Interviewer: The target is a putative HNH endonuclease from unclassified Caudoviricetes, possibly just one domain of it.

Target sequence: MLTQEYLKSILDYDPLTGVFTWKYREGGSKSWNTRRAGKVAGSKFKNGYVYISLGGKTLLAHRLAYLYMTDKLPSEVDHKNHIRNDNRWCNLRASNGYINSRNQKLRNTNTSGHNGVYWNKAREKWHVRIGYKGKNLHGGYFKEKEDAIKARKELNSKLGYFESHGQ

Starting nanobody, numbered sequentially: EVQLQASGGGLVQAGGSLRLSCAASRSLGDNYLWGWYRQAPGKQRELVASIYGGDVTNYPDSVKGRFAISRDNAENTVYLQMNSLKPEDTAVYYCNTWHVRFGDFWGQGTQVTVSS

Structure prediction before any mutation:
């Protein structure tokens, strides 16, 4: 069974572009890493969907994106704009039947959808948190969700630069 | 706007130690990335230490184990402790902060010269 942990070990998903890329494989074939690491993962099929081959199985990229972002795989994941290869996180929706009850829990817990971007109710802002070197780092509070998503991406990039130059 | 003031450079013999300081003009949050960079004549500026959130540090192999970066929030200051200095560490040292919204802020350089 696929897990979020496994998926994140072999792929990078960019929720802003909807694109998966292959990670460098520690201990993997030098030839494979030369040809594939850092390259786009997946192919568009004639039915319009993007598929990624994992372990000899061909899997729907938008379902992998949902598992990647939430550690859950609902029975259905669809595209809000009906464009089957537009796998941006903001364009994906699960058909999980969740209903906001009279307890007035908002669907805001579902609208985060981005790893490391969380709604903070007390501050009424989006909170950015990033896992790095085994620590959970504070990346700031943002009024707009899109600003928080950009901030998380930029902070990841900045820390990745220092890690590659500091190893 | 943030102004950074670096100090603590000087002349030291090989094997010696120096401690650089970088003071910010105001209190900064824990979502700023602090860095020390150095540039020797004719070479590109290179990172030598970074710290995020007060305790997440990075170092290149050339200084790992010899340099230590730390942050003192009460003083709005970041330090670079440089031990076991080598002539190859001779450079102008710059401090920097980076924030995702506000970008980079750079301090003036401080000269470190390590004699053999």
């Amino acid at each position: 069974m696929l897990t979020q942990e496994y998926l994140k070990s072999i792929l990078d998903y960019d929720p802003l572009t909807g694109v998966f890329t292959w990670k460098y494989r520690e201990g993997g074939s030098k030839s494979w890493n030369t040809r594939r690491a850092g390259k786009v993962a997946g192919s568009k099929f004639k039915n319009g969907y993007v598929y990624i081959s994992l372990g000899g199985k061909t899997l729907l990229a938008h379902r992998l994106a949902y598992l990647y972002m939430t550690d859950k795989l609902p029975s259905e994941v669809d595209h809000k704009n009906h464009i089957r290869n537009d796998n941006r996180w903001c364009n994906l929706r699960a058909s999980n039947g969740y209903i906001n009850s009279r307890n007035q829990k908002l669907r805001n817990t579902n609208t985060s959808g981005h790893n490391g971007v969380y709604w903070n109710k007390a501050r009424e802002k989006w909170h950015v948190r990033i896992g790095y070197k085994g620590k959970n780092l504070h990346g700031g509070y943002f009024k707009e969700k899109e600003d928080a998503i950009k901030a998380r991406k930029e902070l990841n990039s900045k820390l990745g630069y220092f890690e590659s130059h500091g190893q | 706007e943030v102004q950074l003031q670096a100090s603590g450079g000087g002349l030291v013999q090989a094997g010696g130690s120096l401690r650089l300081s970088c003071a910010a003009s105001r209190s900064l949050g824990d979502n700023y990335l602090w860095g020390w960079y150095r540039q020797a004549p004719g070479k590109q500026r290179e990172l030598v230490a970074s710290i995020y959130g007060g305790d997440v540090t990075n170092y290149p192999d050339s200084v790992k184990g010899r340099f230590a970066i730390s942050r003192d929030n009460a003083e709005n200051t970041v330090y670079l402790q440089m031990n076991s200095l080598k002539p190859e560490d001779t450079a102008v040292y710059y401090c920097n902060t980076w924030h995702v919204r506000f970008g980079d802020f750079w301090g003036q350089g401080t000269q470190v010269t390590v004699s053999s």

All structures and binding effects here are computed estimates, untested by experiment.

Round one edits the binder with Y52V+V56I+N58E. What happens?

Designer: A large predicted gain. The start has no reliable pose, but now CDR2 settles against the target. V52 nestles among the target's Y132, L137, L159 and F162, while I56 rests against its Y132, K133 and K135. E58 forms a salt bridge with target K133, touches F162 and E163, and hydrogen-bonds to H165. Aliphatic side chains on a hydrophobic patch, with a charge pair alongside, plausibly explain the gain, though no edit can be credited alone. This becomes the baseline.

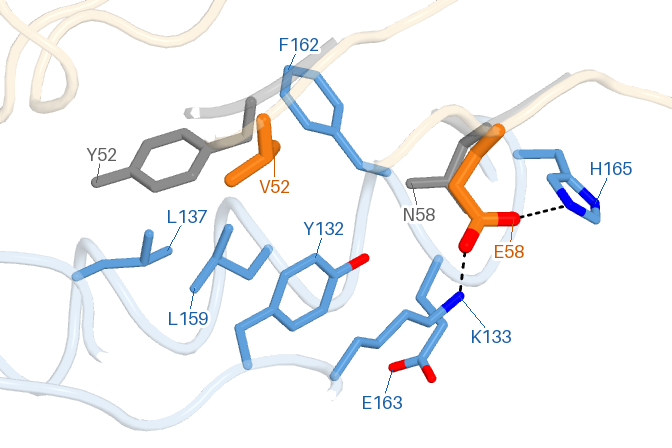
Y52V and N58E near target Y132, K133, L137 and F162, with old side chains gray, new ones orange and target residues blue. These views use one predicted model apiece and draw its polar contacts as dashes; some don't hold up in repeat predictions, and the text doesn't count them.

Interviewer: What about L33F+F102S on that baseline?

Designer: Predicted binding is greatly reduced. In CDR1, L33 lies against target F162, whereas the bulkier F33 meets L155 and K158. In CDR3, S102 loses the faint contacts F102 had. The pose shifts: binder D104 gains a salt bridge with target K158, but binder V52 leaves target Y132, and binder Y59 loses its bond to target H165. The baseline stays.

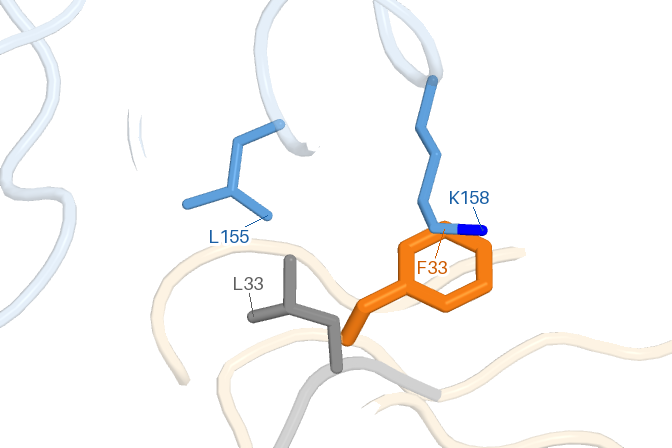
L33F beside target L155 and K158.

Interviewer: And L33N+W34Y+S50Q?

Designer: That is expected to be a much weaker binder, with no dependable pose. In the baseline, L33 and S50 both sit against target F162, and W34 grazes it. A polar asparagine or a longer glutamine may suit that aromatic ring poorly. The edits are dropped.

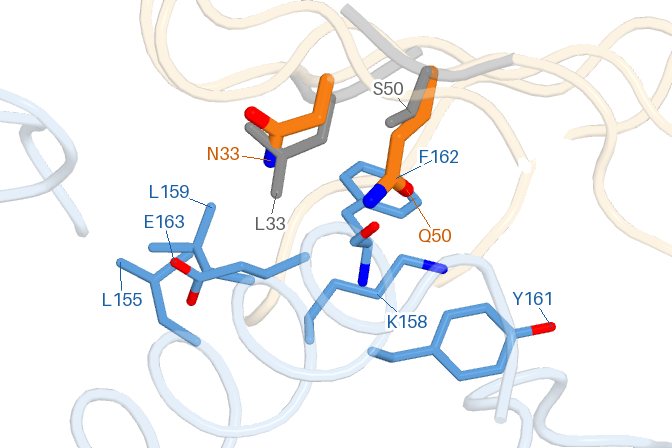
L33N and S50Q around target L159, Y161 and F162.

Interviewer: How does I56P+R101P fare?

Designer: The predicted effect is strongly negative, and the pose becomes uncertain. I56 normally covers target Y132, K133 and K135, while R101 hydrogen-bonds to the target's Y141 backbone and leans on F142. Proline cannot donate that bond and may distort either loop, so neither edit is kept.

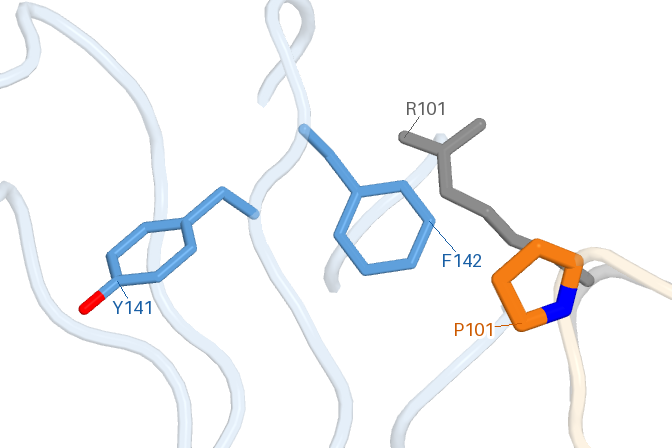
R101P near target Y141 and F142.

Interviewer: Round five is N31K+S50I+F102T. What is the outcome?

Designer: A large predicted loss, without a credible pose. Binder N31 only brushes target H138, and F102 skims the target's K46, N47, G48 and R84. S50 sits directly against target F162, so branched isoleucine might crowd it, although the other edits could contribute. The baseline holds.

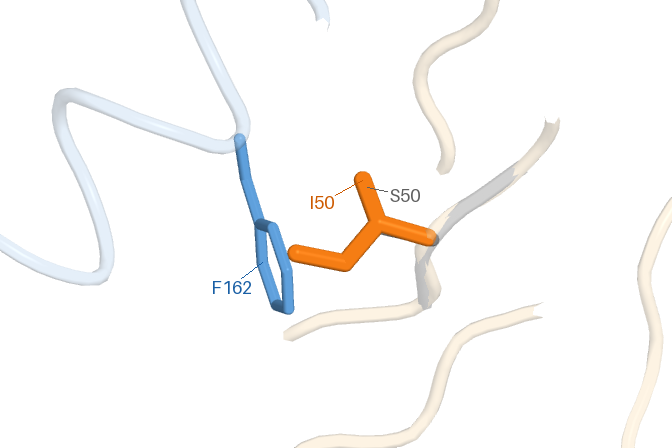
S50I next to target F162.

Interviewer: What does V52A+F102Y do?

Designer: Predicted binding is sharply reduced, and no clear placement emerges. Alanine would fill less of the space V52 occupies among target Y132, L137, L159 and F162. That seems a likelier cause than adding a hydroxyl to the lightly engaged F102, but the two are not separated. Both are discarded.

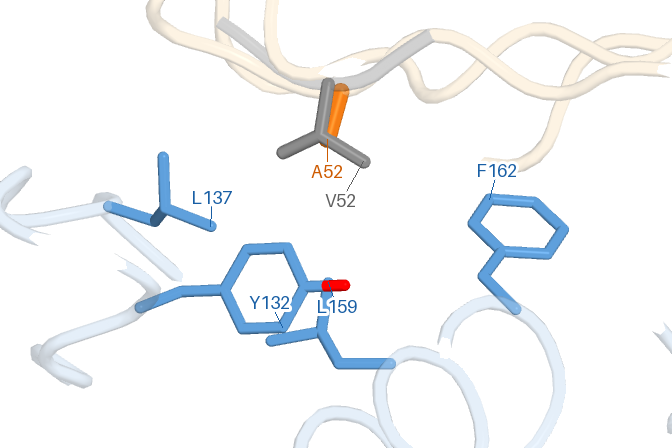
V52A among target Y132, L137, L159 and F162.

Interviewer: And Y59K+D104V?

Designer: The variant is expected to bind much more weakly, and its pose is unresolved. Valine lacks the carboxylate with which D104 can hydrogen-bond to the target's R84 backbone. Y59 bonds to target H165 through its own backbone, which lysine retains, so that contact explains little. The baseline remains.

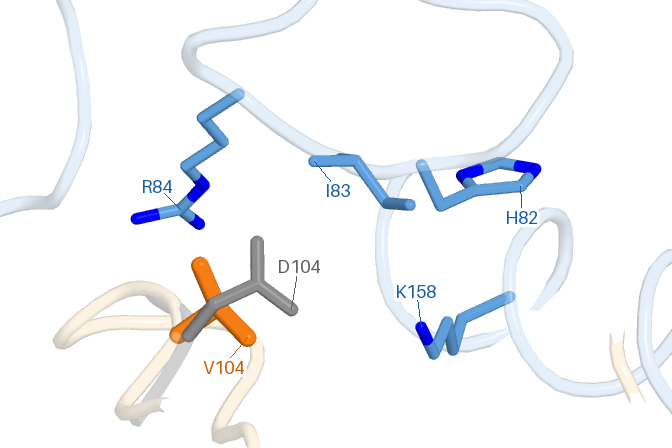
D104V near target H82, I83, R84 and K158.

Interviewer: Next is I56S+Y59Q+W98Q. How does it compare?

Designer: The predicted effect is heavily negative, with no trustworthy pose. In the baseline's CDR3, W98 spreads across the target's helical E154, L155 and K158. Glutamine there and serine at 56 both give up nonpolar surface, which may matter more than replacing the side chain of Y59. None carries forward.

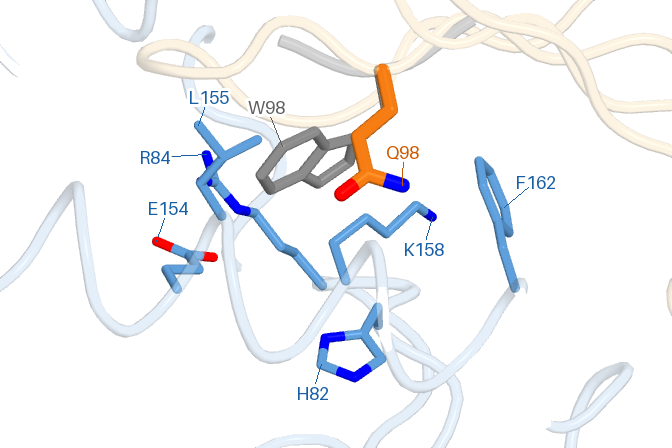
W98Q beside target E154, L155 and K158.

Interviewer: What happens with V52S+V100L?

Designer: A large predicted loss, and the binder finds no settled position. Serine puts a small polar group into the hydrophobic patch V52 fills. V100 touches target A151 and makes a backbone hydrogen bond to target R84, and the longer leucine might not fit that arrangement. Both valines stay.

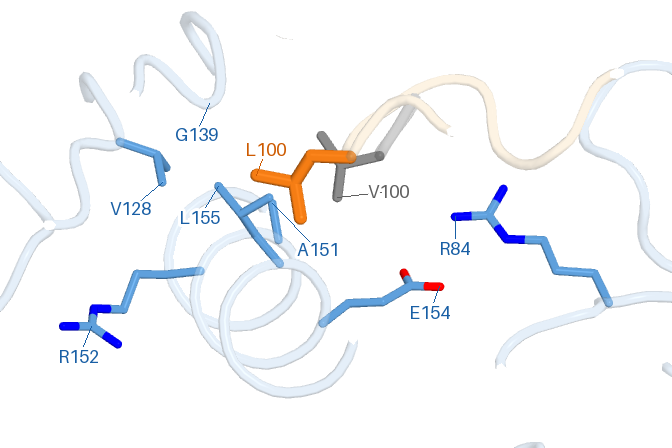
V100L near target R84, A151 and L155.

Interviewer: And N31S+G103N?

Designer: Predicted binding is greatly reduced. S31 turns a glancing contact with target H138 into a hydrogen bond to its backbone, while N103 loses glycine's light touch on target N47 and R84. Elsewhere, binder L33 and D104 reach target K158, and binder Y37 meets target Y161. However, binder V100 loses its bond to target R84, and binder W106 leaves target I83. The new contacts apparently fail to compensate, so the baseline stands.

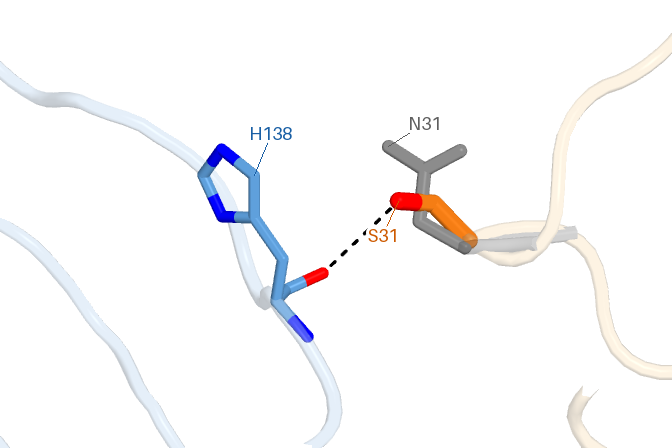
N31S beside target H138.

Interviewer: Round eleven is G53P+G54H. What is the result?

Designer: This is expected to be a stronger binder. In CDR2, G53 makes a backbone hydrogen bond to target K135, whereas P53 rests on target L137. G54 has no lasting contact, but H54 lies along target K135 and hydrogen-bonds to the N136 backbone. Binder D55 loses its salt bridge with target K135. Added packing, and perhaps a stiffer loop, may outweigh the lost polar contacts. The pair joins the baseline.

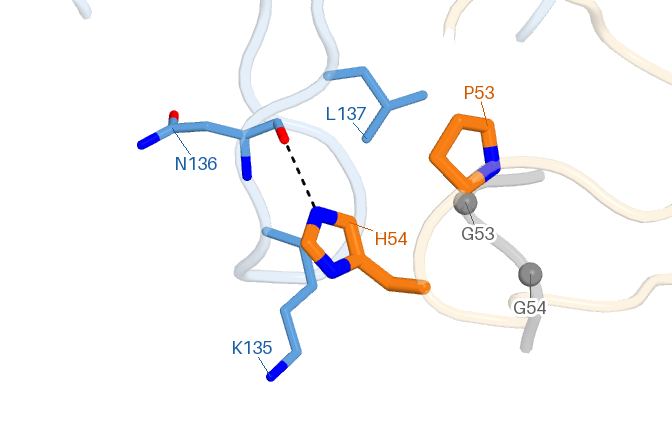
G53P and G54H beside target K135, N136 and L137.

Interviewer: From there, what about N31D+L33V+H54I?

Designer: A large predicted loss, leaving no reliable pose. Isoleucine cannot offer histidine's side-chain hydrogen bonding near target N136, and valine may fall short of target F162, which L33 reaches. D31 adds charge where asparagine just skirts target H138, G139 and G140. Any could contribute, and all are dropped.

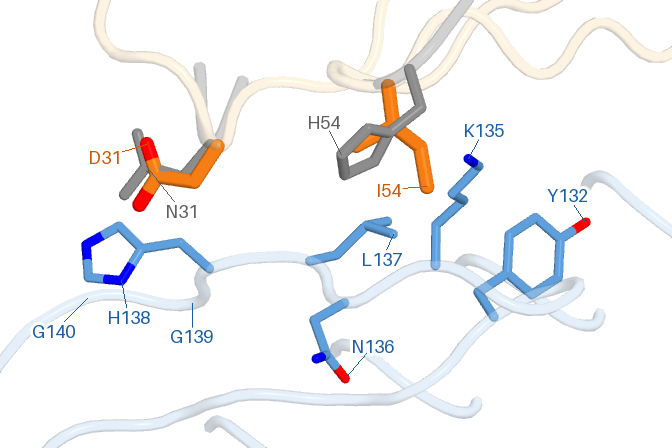
H54I and N31D along target K135, N136 and H138.

Interviewer: How about S50T+I56F?

Designer: The predicted effect is strongly negative, and the binder sits differently. T50 keeps serine's contact with target F162 and adds K158. F56 still meets target Y132, but trades K133 and K135 for L137. The extra bulk may push CDR2 out of place. The baseline is retained.

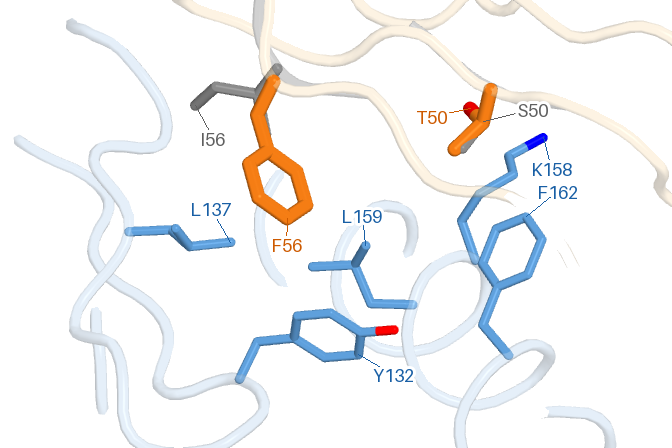
I56F and S50T near target Y132, L137, K158 and F162.

Interviewer: And I56H+G103A+D104Q?

Designer: That is expected to be a far weaker binder, with no convincing pose. Histidine brings a polar ring where I56 fits against target Y132 and two lysines. G103 lies near target N47 and R84, and D104 now rests on target I83, so altering them might also unsettle CDR3. Nothing is kept.

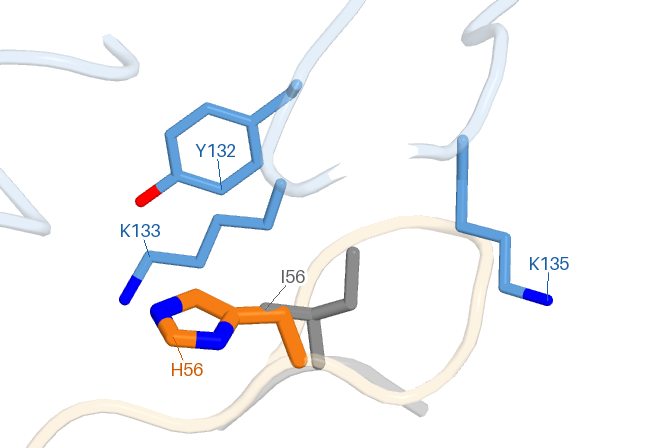
I56H beside target Y132, K133 and K135.

Interviewer: What does H54G+E58K+Y59F give?

Designer: Predicted binding is greatly reduced. G54 loses the bond to target N136 and scarcely reaches K135. K58 pairs with target E163, but puts a positive charge near target K133, glutamate's former partner. F59's backbone bonds to target Q167 instead of H165. Binder L33 and D104 gain contacts with target K158, while binder Q44, V52 and V100 lose theirs with target R88, L137 and R84, respectively. Repulsion and lost packing plausibly share the blame. The baseline stays.

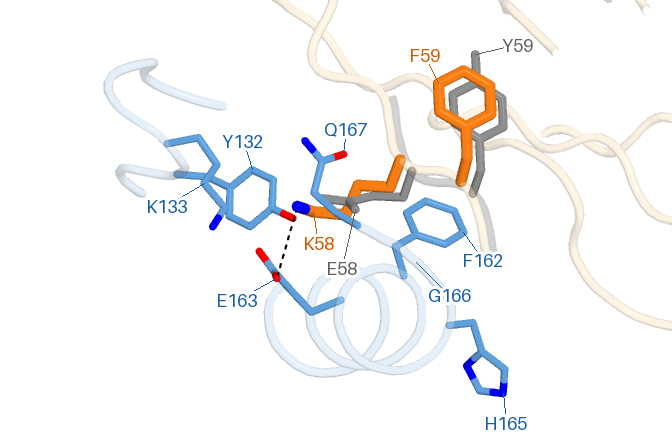
E58K and Y59F near target K133, E163, H165 and Q167.

Interviewer: Which design is best overall?

Designer: The round eleven design, carrying Y52V+G53P+G54H+V56I+N58E. It shows a large predicted gain over the start, with moderate confidence in the modeled interface.

Final sequence: EVQLQASGGGLVQAGGSLRLSCAASRSLGDNYLWGWYRQAPGKQRELVASIVPHDITEYPDSVKGRFAISRDNAENTVYLQMNSLKPEDTAVYYCNTWHVRFGDFWGQGTQVTVSS

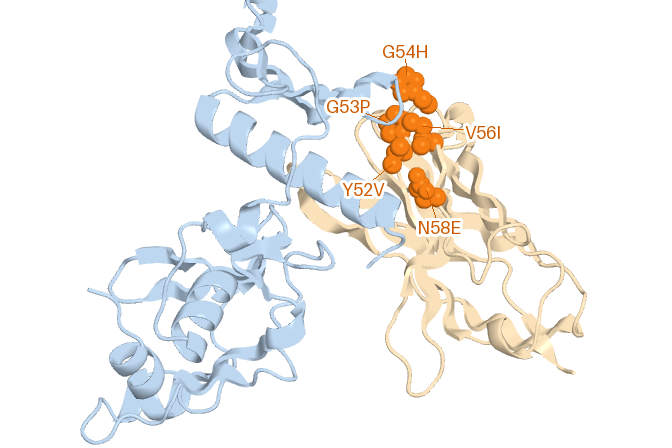
The whole final complex, with the target pale blue, the binder pale orange and side chains that differ from the start as orange spheres.

Interviewer: What does this target want from a binder?

Designer: The predictions favor a closely fitted CDR2: valine at 52 against target Y132, L137 and F162, proline at 53 on target L137, histidine at 54 by target K135 and N136, isoleucine at 56 against target Y132, and glutamate at 58 facing target K133.

Binder L33, L47 and a small S50 also surround target F162. In CDR3, a broad aromatic W98 covers the target's helix at L155, and a compact V100 bonds through its backbone to target R84. Binder D104 and W106 rest on target I83.

The predictions argue against shrinking 52, enlarging 50, replacing L33 or I56, and putting positive charge at 58. Because every round combines edits, these preferences are inferences about individual positions. They also caution against chasing a new hydrogen bond or salt bridge at the expense of the existing fit.